# Side-chain changes in a minibinder against the toxin RelE

The binder covers a surface of the bacterial addiction module toxin RelE where an exposed strand edge meets a helical region. This surface offers backbone hydrogen bonds, nonpolar side chains and a border of charged residues.

Target sequence: MMSEKRFRLIYDTEFIAQLKAIERKHHALIRNVIETQLSYEPDTETRNRKLLNPPTAFGARWELRFGNKNQFRIFYSTYPETAEVRILAIGVKHRERLYIGGKEVKI

Starting minibinder, 77 residues: MSKRFYNRKEVLRELNKMVSRDLAKKIKKGEITEEQAREILVEQVKLSFTDPSKEMEEMIKETLKNFKKTLKEVLAE

Predicted starting complex, target first:
């Protein structure tokens, strides 16, 4: 029997400013992907969800890739004990470089 | 300091507050009118939703109400 536990999605304060740096026309897609991809089994590796080892400097253990040409990255961690997903950052890939809040970062 | 973690609705509220402050600063600089800023703000909120909804309409009303307060604060700075 597949009993799917729904995870509560909570967003780090830093995510808000990072989202603002992305054109508003993409925000509905971003929200829909986060909700559909991370509400259930967010800690399962898939083609577009990968475990990060080591975690990012800001504490993310997971990366979700999506969007046109896989341009978007959601960085998150899961807490099964409290049924939470903590969404820590969002970035955009452009010409093989990752930008978070409009600033290039090296993950 | 505000809280560390936000739910989806709170994220939208905070985002809209940031946009409202940016628009208020443009009004102060004479770059846009208050009416133009309201039109921009409504369109920005609509772009956060895939379809028209009661939630969208409520967010628009809330955002515009908060914009009046934000504008007064920015103009007084």
């Amino acid at each position: 029997m597949m009993s799917e536990k729904r995870f509560r999605l909570i967003y780090d304060t830093e995510f808000i400013a990072q989202l603002k740096a992305i054109e508003r026309k993409h925000h509905a897609l971003i929200r829909n992907v986060i909700e559909t991809q991370l509400s259930y089994e967010p800690d399962t590796e898939t083609r577009n969800r990968k475990l990060l080892n080591p975690p990012t400097a800001f504490g993310a253990r997971w990366e979700l890739r999506f969007g046109n040409k896989n341009q978007f990255r959601i960085f998150y961690s899961t807490y099964p004990e409290t049924a939470e997903v903590r969404i820590l950052a969002i970035g955009v890939k452009h010409r093989e470089r990752l930008y978070i809040g409009g600033k290039e970062v090296k993950i | 300091m505000s809280k560390r973690f936000y739910n989806r609705k709170e994220v939208l509220r905070e985002l809209n507050k940031m946009v409202s402050r940016d628009l208020a600063k443009k009004i102060k600089k004479g770059e846009i009118t208050e009416e133009q800023a309201r039109e921009i703000l409504v369109e920005q909120v609509k772009l956060s939703f895939t379809d028209p909804s009661k939630e969208m309409e409520e967010m628009i009303k809330e955002t515009l109400k908060n914009f009046k307060k934000t504008l007064k604060e920015v103009l007084a700075e």

All structures and binding effects described here are computed predictions, not experimental findings.

In the starting design, binder residues 3 to 6 form a loop that runs along target residues Ile10 to Thr13. The binder's first helix crosses target Ile16 and Lys20, and its second reaches target Arg24 and Arg31. Each trial changes the parent sequence, meaning the best binder so far, and is compared with it.

## The N-terminal loop and the second helix

Trial 1 puts phenylalanine in place of Tyr6 and lysine in place of Gln44. Tyr6 pairs its backbone with target Tyr11 and rests against Thr13 and Ile16, while Gln44 contacts target Arg24. In the parent sequence, these changes shift predicted binding very unfavorably. No reliable bound arrangement emerges, so contacts cannot explain the loss.

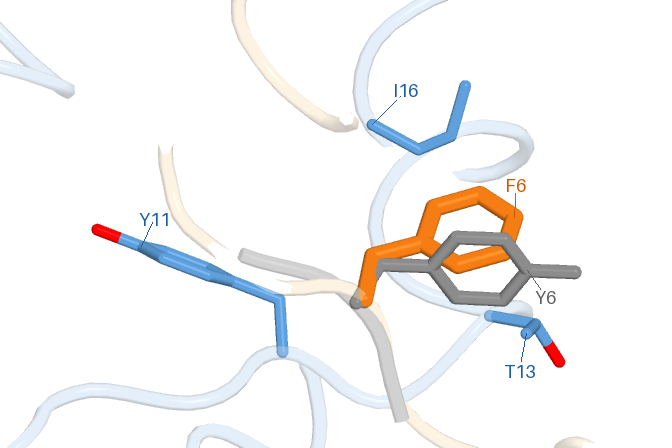
Phenylalanine (orange) in place of Tyr6 (gray), with target Tyr11, Thr13 and Ile16 in blue. Here and below, any dashes link polar atoms that lie close in one sampled model; only those that persist from model to model count as bonds in the text.

Trial 2 repeats both changes and adds lysine in place of Arg4, a loop residue that forms a salt bridge with target Asp12 and hydrogen bonds with Thr13. The likely result is much worse binding. Placement is again uncertain, and the added lysine does not rescue the pair.

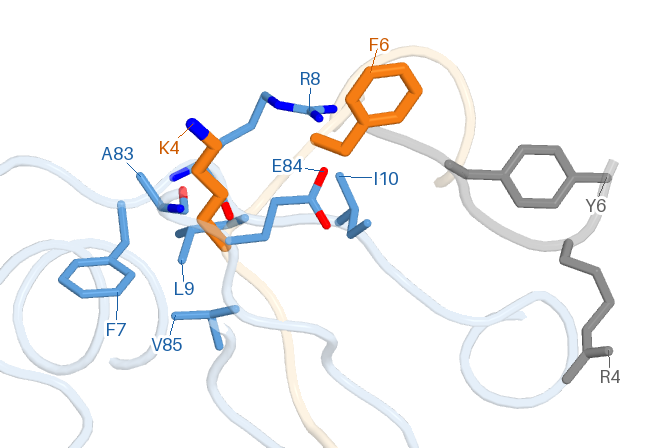
Phenylalanine and lysine in place of Tyr6 and Arg4, overlaid on the parent pose near target residues 7 to 10 and 83 to 85.

Trial 3 puts threonine in place of Arg4, glutamate in place of Leu47 and leucine in place of Phe49. Arg4 pairs with target Asp12, Leu47 leans on target Arg24, and Phe49 grazes target Ala28 and Arg31. For predicted binding, this is a large step backward. Without a dependable model of the complex, the cause remains open.

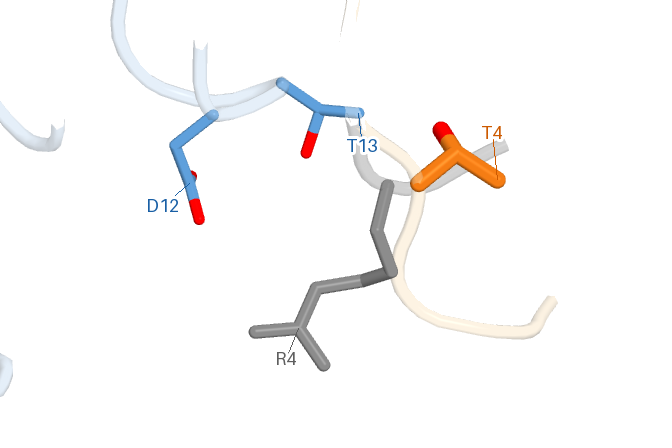
Threonine in place of Arg4, beside target Asp12 and Thr13.

Trial 4 introduces serine in place of Lys3, tryptophan in place of Glu14 and tyrosine in place of Ser48. The old residues contact target Thr13, Ile16, and both Arg24 and Arg31, respectively. The variant is predicted to underperform the parent sequence badly and finds no settled position. Two bulky rings may crowd the interface, though no contacts confirm this.

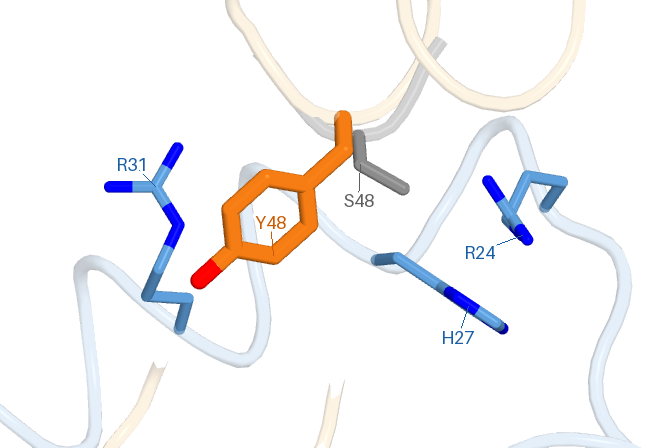
Tyrosine in place of Ser48, overlaid on the parent pose near target Arg24, His27 and Arg31.

Trial 5 combines phenylalanine in place of Tyr6, serine in place of Asn7 and tyrosine in place of Met56. Tyr6 pairs with target Tyr11, Asn7 brushes target Leu9 and Tyr11, and Met56 in the third helix makes no lasting contact. Predicted affinity is about the same, and the parent sequence stays. Phe6 keeps the tyrosine's contacts, suggesting that the hydroxyl is dispensable here. Elsewhere, some contacts with target Arg24 disappear as others form with Ala28 and Leu88.

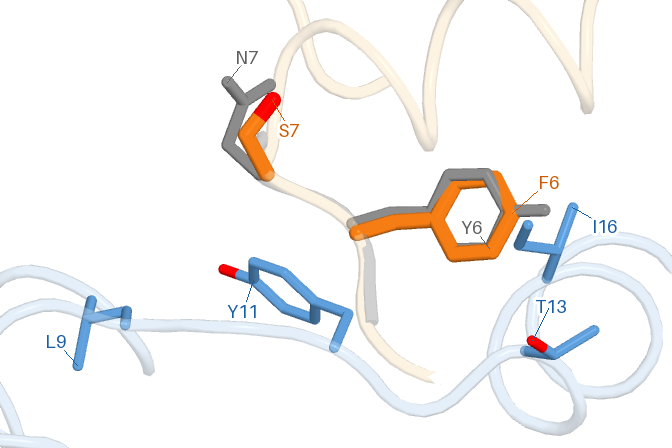
Phenylalanine and serine in place of Tyr6 and Asn7, with target Leu9, Tyr11, Thr13 and Ile16.

Trial 6 puts threonine in place of Arg4, glutamate in place of Gln44 and aspartate in place of Ser48. Arg4 pairs with target Asp12, and the other two hydrogen bond to target Arg24. Against the parent sequence, the variant likely loses heavily on binding. Asp48 gains a salt bridge to target Arg31, but Glu44 hardly reaches Arg24. Thr4 keeps only a backbone bond to target Thr13, leaving Asp12 to binder Lys3. The new charge pairs apparently fail to compensate.

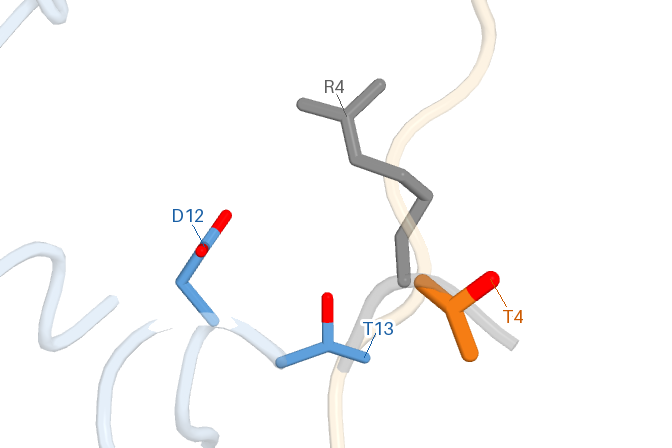
Threonine in place of Arg4, with target Asp12 and Thr13.

Trial 7 introduces asparagine in place of Lys3, methionine in place of Asn7 and tyrosine in place of Phe49. Lys3 hydrogen bonds to target Thr13, while the other two loop residues only skim the target. Together they shift computed binding very unfavorably. The binder's position is too uncertain to show why.

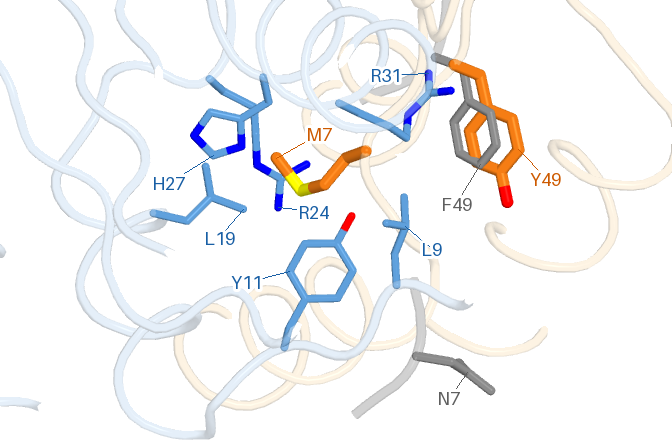
Methionine and tyrosine in place of Asn7 and Phe49, overlaid on the parent pose near target Leu9, Tyr11, Leu19, Arg24, His27 and Arg31.

Trial 8 puts lysine in place of Gln44, isoleucine in place of Val45 and glutamate in place of Ser53. Gln44 lies against target Arg24, Val45 just reaches it, and loop residue Ser53 has no stable contact. The likely result is better binding, and this variant becomes the parent sequence. The binder shifts, with Phe5 meeting target Leu88 and Arg8 settling against target Glu35, although near the like charge of target Arg6. The new side chains touch the target only lightly, so the benefit may be indirect.

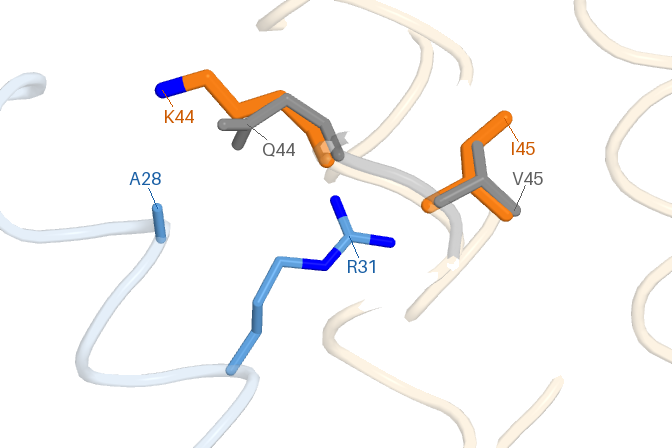
Lysine and isoleucine in place of Gln44 and Val45 near target Ala28 and Arg31, with the old binder overlaid on the new pose.

Trial 9 introduces lysine in place of Arg4, asparagine in place of Lys44 and threonine in place of Ile45. Arg4 still pairs with target Asp12, and the two helix residues graze target Arg31. In modelled binding, this is a major setback. Lys4 keeps the backbone bond to target Thr13 without the salt bridge, and Thr45 loses contact. Either loss could contribute, as could the weaker helix preference of asparagine and threonine.

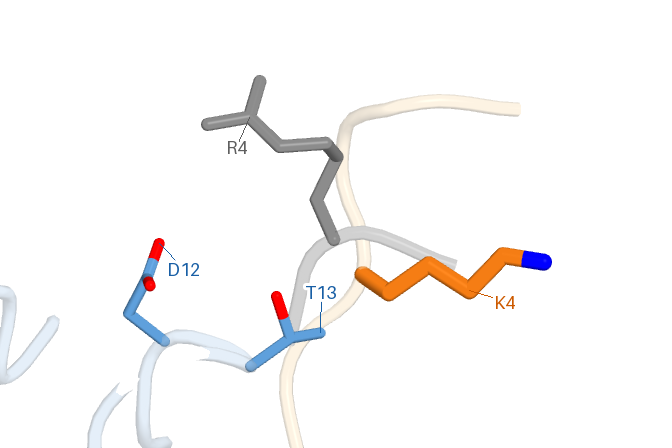
Lysine in place of Arg4, beside target Asp12 and Thr13.

Trial 10 puts glutamate in place of Lys3, leucine in place of Tyr6 and aspartate in place of Ser48. Lys3 now brushes target Thr13, Tyr6 contacts target Tyr11 and Thr13, and Ser48 hydrogen bonds to target Arg31. The set is predicted to fall far short of the parent sequence. Leu6 preserves the backbone pairing and Asp48 forms a salt bridge with Arg31, but binder Leu15 and Asn16 lose that arginine. The new charge pair may displace useful contacts.

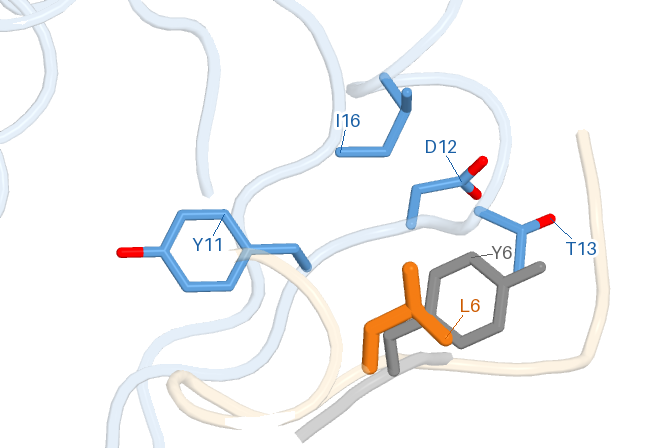
Leucine in place of Tyr6, with target Tyr11, Asp12, Thr13 and Ile16.

## The first helix and the strand edge

Trial 11 puts phenylalanine in place of Tyr6 and tryptophan in place of Arg8. Tyr6 contacts target Tyr11 and Thr13, while Arg8, early in the first helix, pairs with target Glu35 close to target Arg6. Predicted affinity improves, and both changes enter the parent sequence.

The binder shifts again. Trp8 nestles against target Tyr11, Phe15, Leu19, His27 and Arg31, and Phe6 keeps the backbone pairing while reaching target Ile16. Covering this largely nonpolar patch and removing a charge repulsion plausibly outweigh the lost salt bridge, although neither change is tested alone. Phe6 and Lys44, unfavorable together in trial 1, now coexist, which suggests that their effect depends on the surrounding sequence.

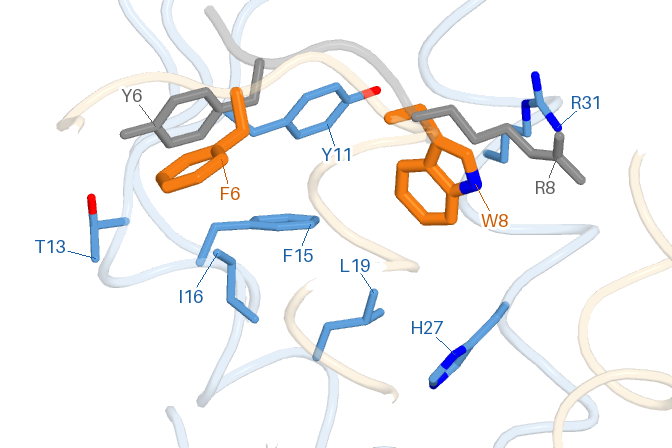
Tryptophan and phenylalanine in place of Arg8 and Tyr6 near target Tyr11, Thr13, Phe15, Ile16, Leu19, His27 and Arg31, with the old binder overlaid on the new pose.

Trial 12 introduces glycine in place of Phe6, which covers target Thr13 and Ile16, and valine in place of Asn16, which hydrogen bonds to target Arg24. The variant likely binds far more weakly than the parent sequence. Gly6 only grazes target Leu9, Val16 has no steady partner, and binder Arg4 loses its bonds to target Thr13. Glycine's flexibility and missing side chain may let the loop slip.

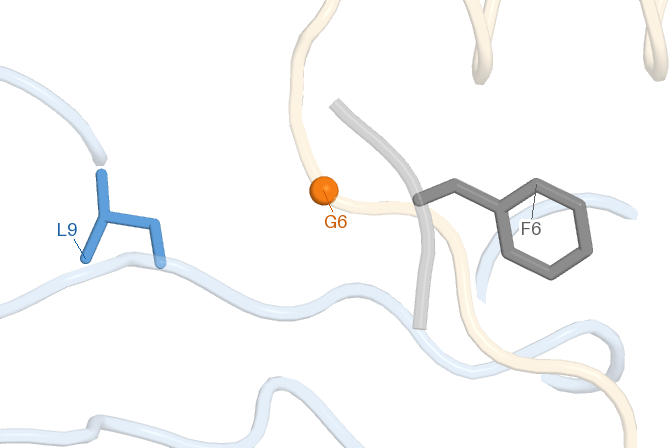
Glycine in place of Phe6 near target Leu9, with the old binder overlaid on the new pose.

Trial 13 puts isoleucine in place of Phe5 and glutamine in place of Glu55. Phe5 lies across target Ile10, Asp12 and Arg86, and Glu55 in the third helix forms a salt bridge with target Arg31. These changes shift predicted binding unfavorably. Ile5 takes over from Phe6 in pairing with target Tyr11, and Gln55 loses contact. The displaced loop and the missing charge pair are both plausible causes.

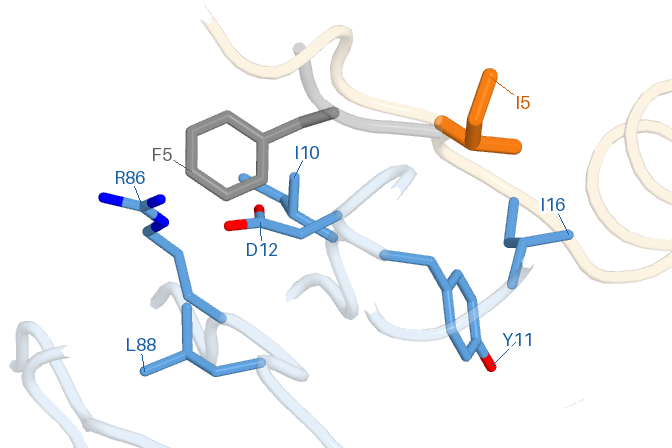
Isoleucine in place of Phe5, with target Ile10, Tyr11, Asp12, Ile16, Arg86 and Leu88.

Trial 14 combines lysine in place of Phe6, threonine in place of Ser48 and isoleucine in place of Glu55. The old residues bond to target Tyr11, Arg24 and Arg31, respectively. The expected result is much worse binding. Lys6 and Thr48 keep their predecessors' contacts, but Ile55 cannot form the salt bridge. That loss may matter, and lysine may also cover target Ile16 less well than a ring does.

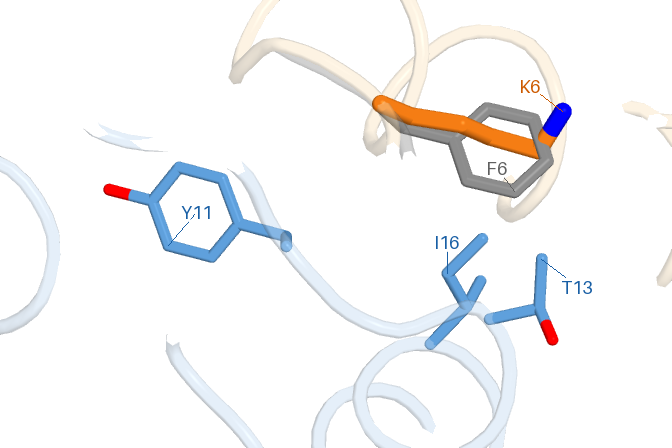
Lysine in place of Phe6, with target Tyr11, Thr13 and Ile16.

Trial 15 puts lysine in place of Arg4, tyrosine in place of Phe6 and glutamine in place of Lys44. The two loop residues hold target Tyr11 to Thr13, and Lys44 rests on target Arg24. Predicted binding shows neither a clear gain nor a loss, so the parent sequence stays. The salt bridge to target Asp12 disappears, but the loop's backbone bonds persist and Gln44 adds a hydrogen bond to Arg24. Conservative changes appear tolerable in this setting.

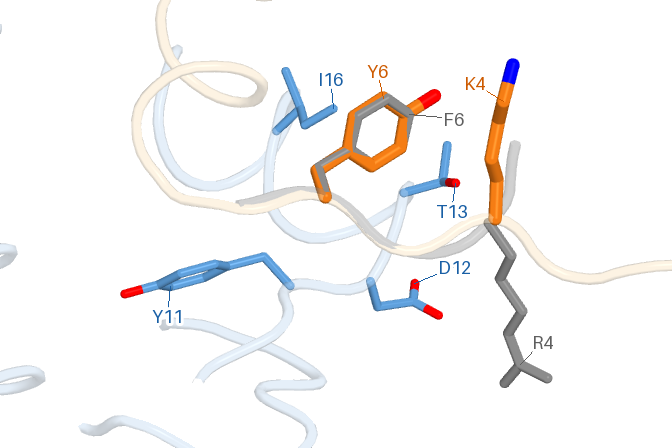
Tyrosine and lysine in place of Phe6 and Arg4, with target Tyr11, Asp12, Thr13 and Ile16.

## The first helix and the target's helical face

Trial 16 introduces valine in place of Asn16 and leucine in place of Asp22. Asn16 hydrogen bonds to target Arg24, and Asp22 forms a salt bridge with target Lys20. Computed affinity drops sharply. Val16 scarcely reaches Arg24, Leu22 has no lasting contact, and binder Met18 leaves target Ala17. This basic border probably needs polar partners.

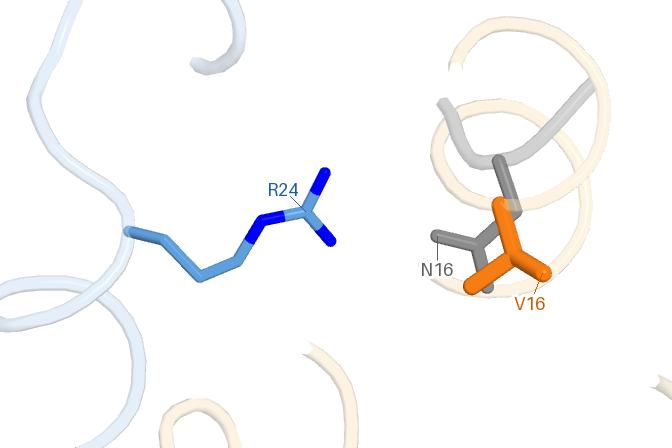
Valine in place of Asn16, beside target Arg24.

Trial 17 puts lysine in place of Arg4, histidine in place of Phe5 and tyrosine in place of Trp8. Arg4 and Phe5 both touch target Asp12, and Trp8 covers the patch around target Phe15. The variant likely loses to the parent sequence by a wide margin. It docks differently, with Lys4 and His5 out of contact and Tyr8 meeting the target's Arg8 and Ile10. The smaller rings may be unable to hold the earlier arrangement.

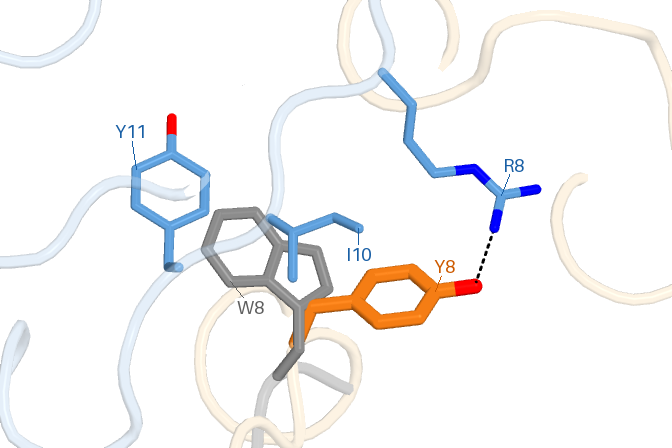
Tyrosine in place of binder Trp8, with target Arg8, Ile10 and Tyr11.

Trial 18 puts serine in place of Arg4, the partner of target Asp12 and Thr13, and glutamine in place of Trp8, which reaches target Phe15 and Leu19. The pair is predicted to underperform the parent sequence greatly. The binder again sits differently, with Gln8 contacting target Ile10 and the Tyr11 backbone while Ser4 barely engages. Giving up both the nonpolar patch and the loop bonds is a likely explanation.

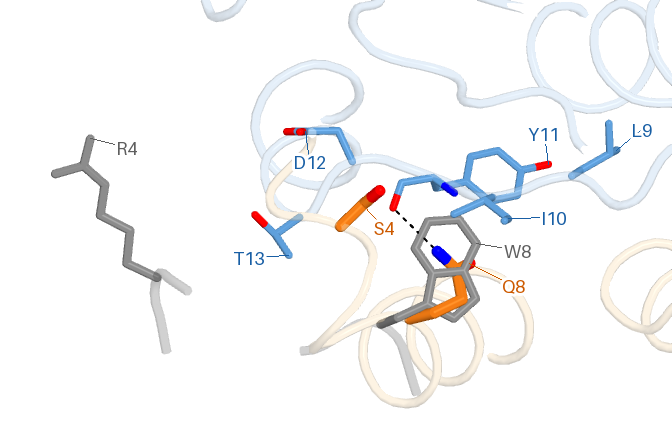
Glutamine and serine in place of Trp8 and Arg4, with target residues Leu9 to Thr13.

Trial 19 introduces proline in place of Phe5, glutamate in place of Phe6 and alanine in place of Leu15. The phenylalanines lie along the target strand, and Leu15 rests on target Leu19, Lys20 and Arg24. Predicted affinity is much worse, and no reliable complex forms. Losing three large nonpolar side chains could account for this, and proline may also distort the loop.

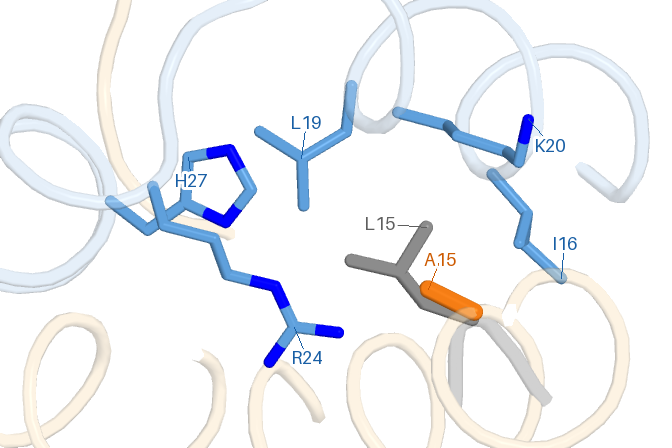
Alanine in place of Leu15, overlaid on the parent pose near target Ile16, Leu19, Lys20, Arg24 and His27.

## The whole interface

The best design comes from trial 11 and is predicted to bind far better than the start. It carries Lys44, Ile45 and Glu53 from trial 8, together with Phe6 and Trp8.

Final sequence: MSKRFFNWKEVLRELNKMVSRDLAKKIKKGEITEEQAREILVEKIKLSFTDPEKEMEEMIKETLKNFKKTLKEVLAE

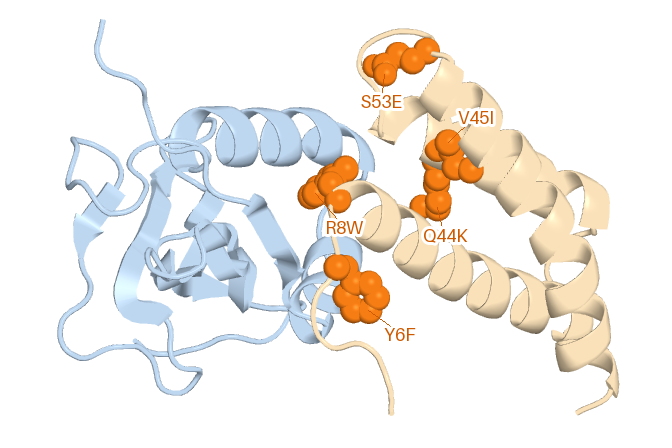
The final complex, with the target in pale blue, the binder in pale orange and side chains that differ from the start as orange spheres.

Because every trial combines changes, preferences at single positions are inferences. The predictions favor a binder loop whose backbone pairs with target Tyr11 and Thr13, with phenylalanine at position 5 and phenylalanine or tyrosine at 6. Arginine at 4 adds a salt bridge to target Asp12, though lysine is tolerated in one combination. In the first helix, they favor tryptophan at 8 against target Tyr11, Phe15 and Leu19, supported by the binder's nonpolar Val11, Leu15 and Met18.

Along the target's basic border, the favored binder residues are mostly polar: Asp22 for target Lys20, Asn16 and Ser48 for target Arg24, and Glu55 for target Arg31. Binder Leu47 and a lysine or glutamine at 44 also lie against Arg24. The predictions disfavor combinations that put glycine or proline in the loop, shrink Trp8 or Leu15, place aspartate at 48, or replace the polar partners with nonpolar side chains.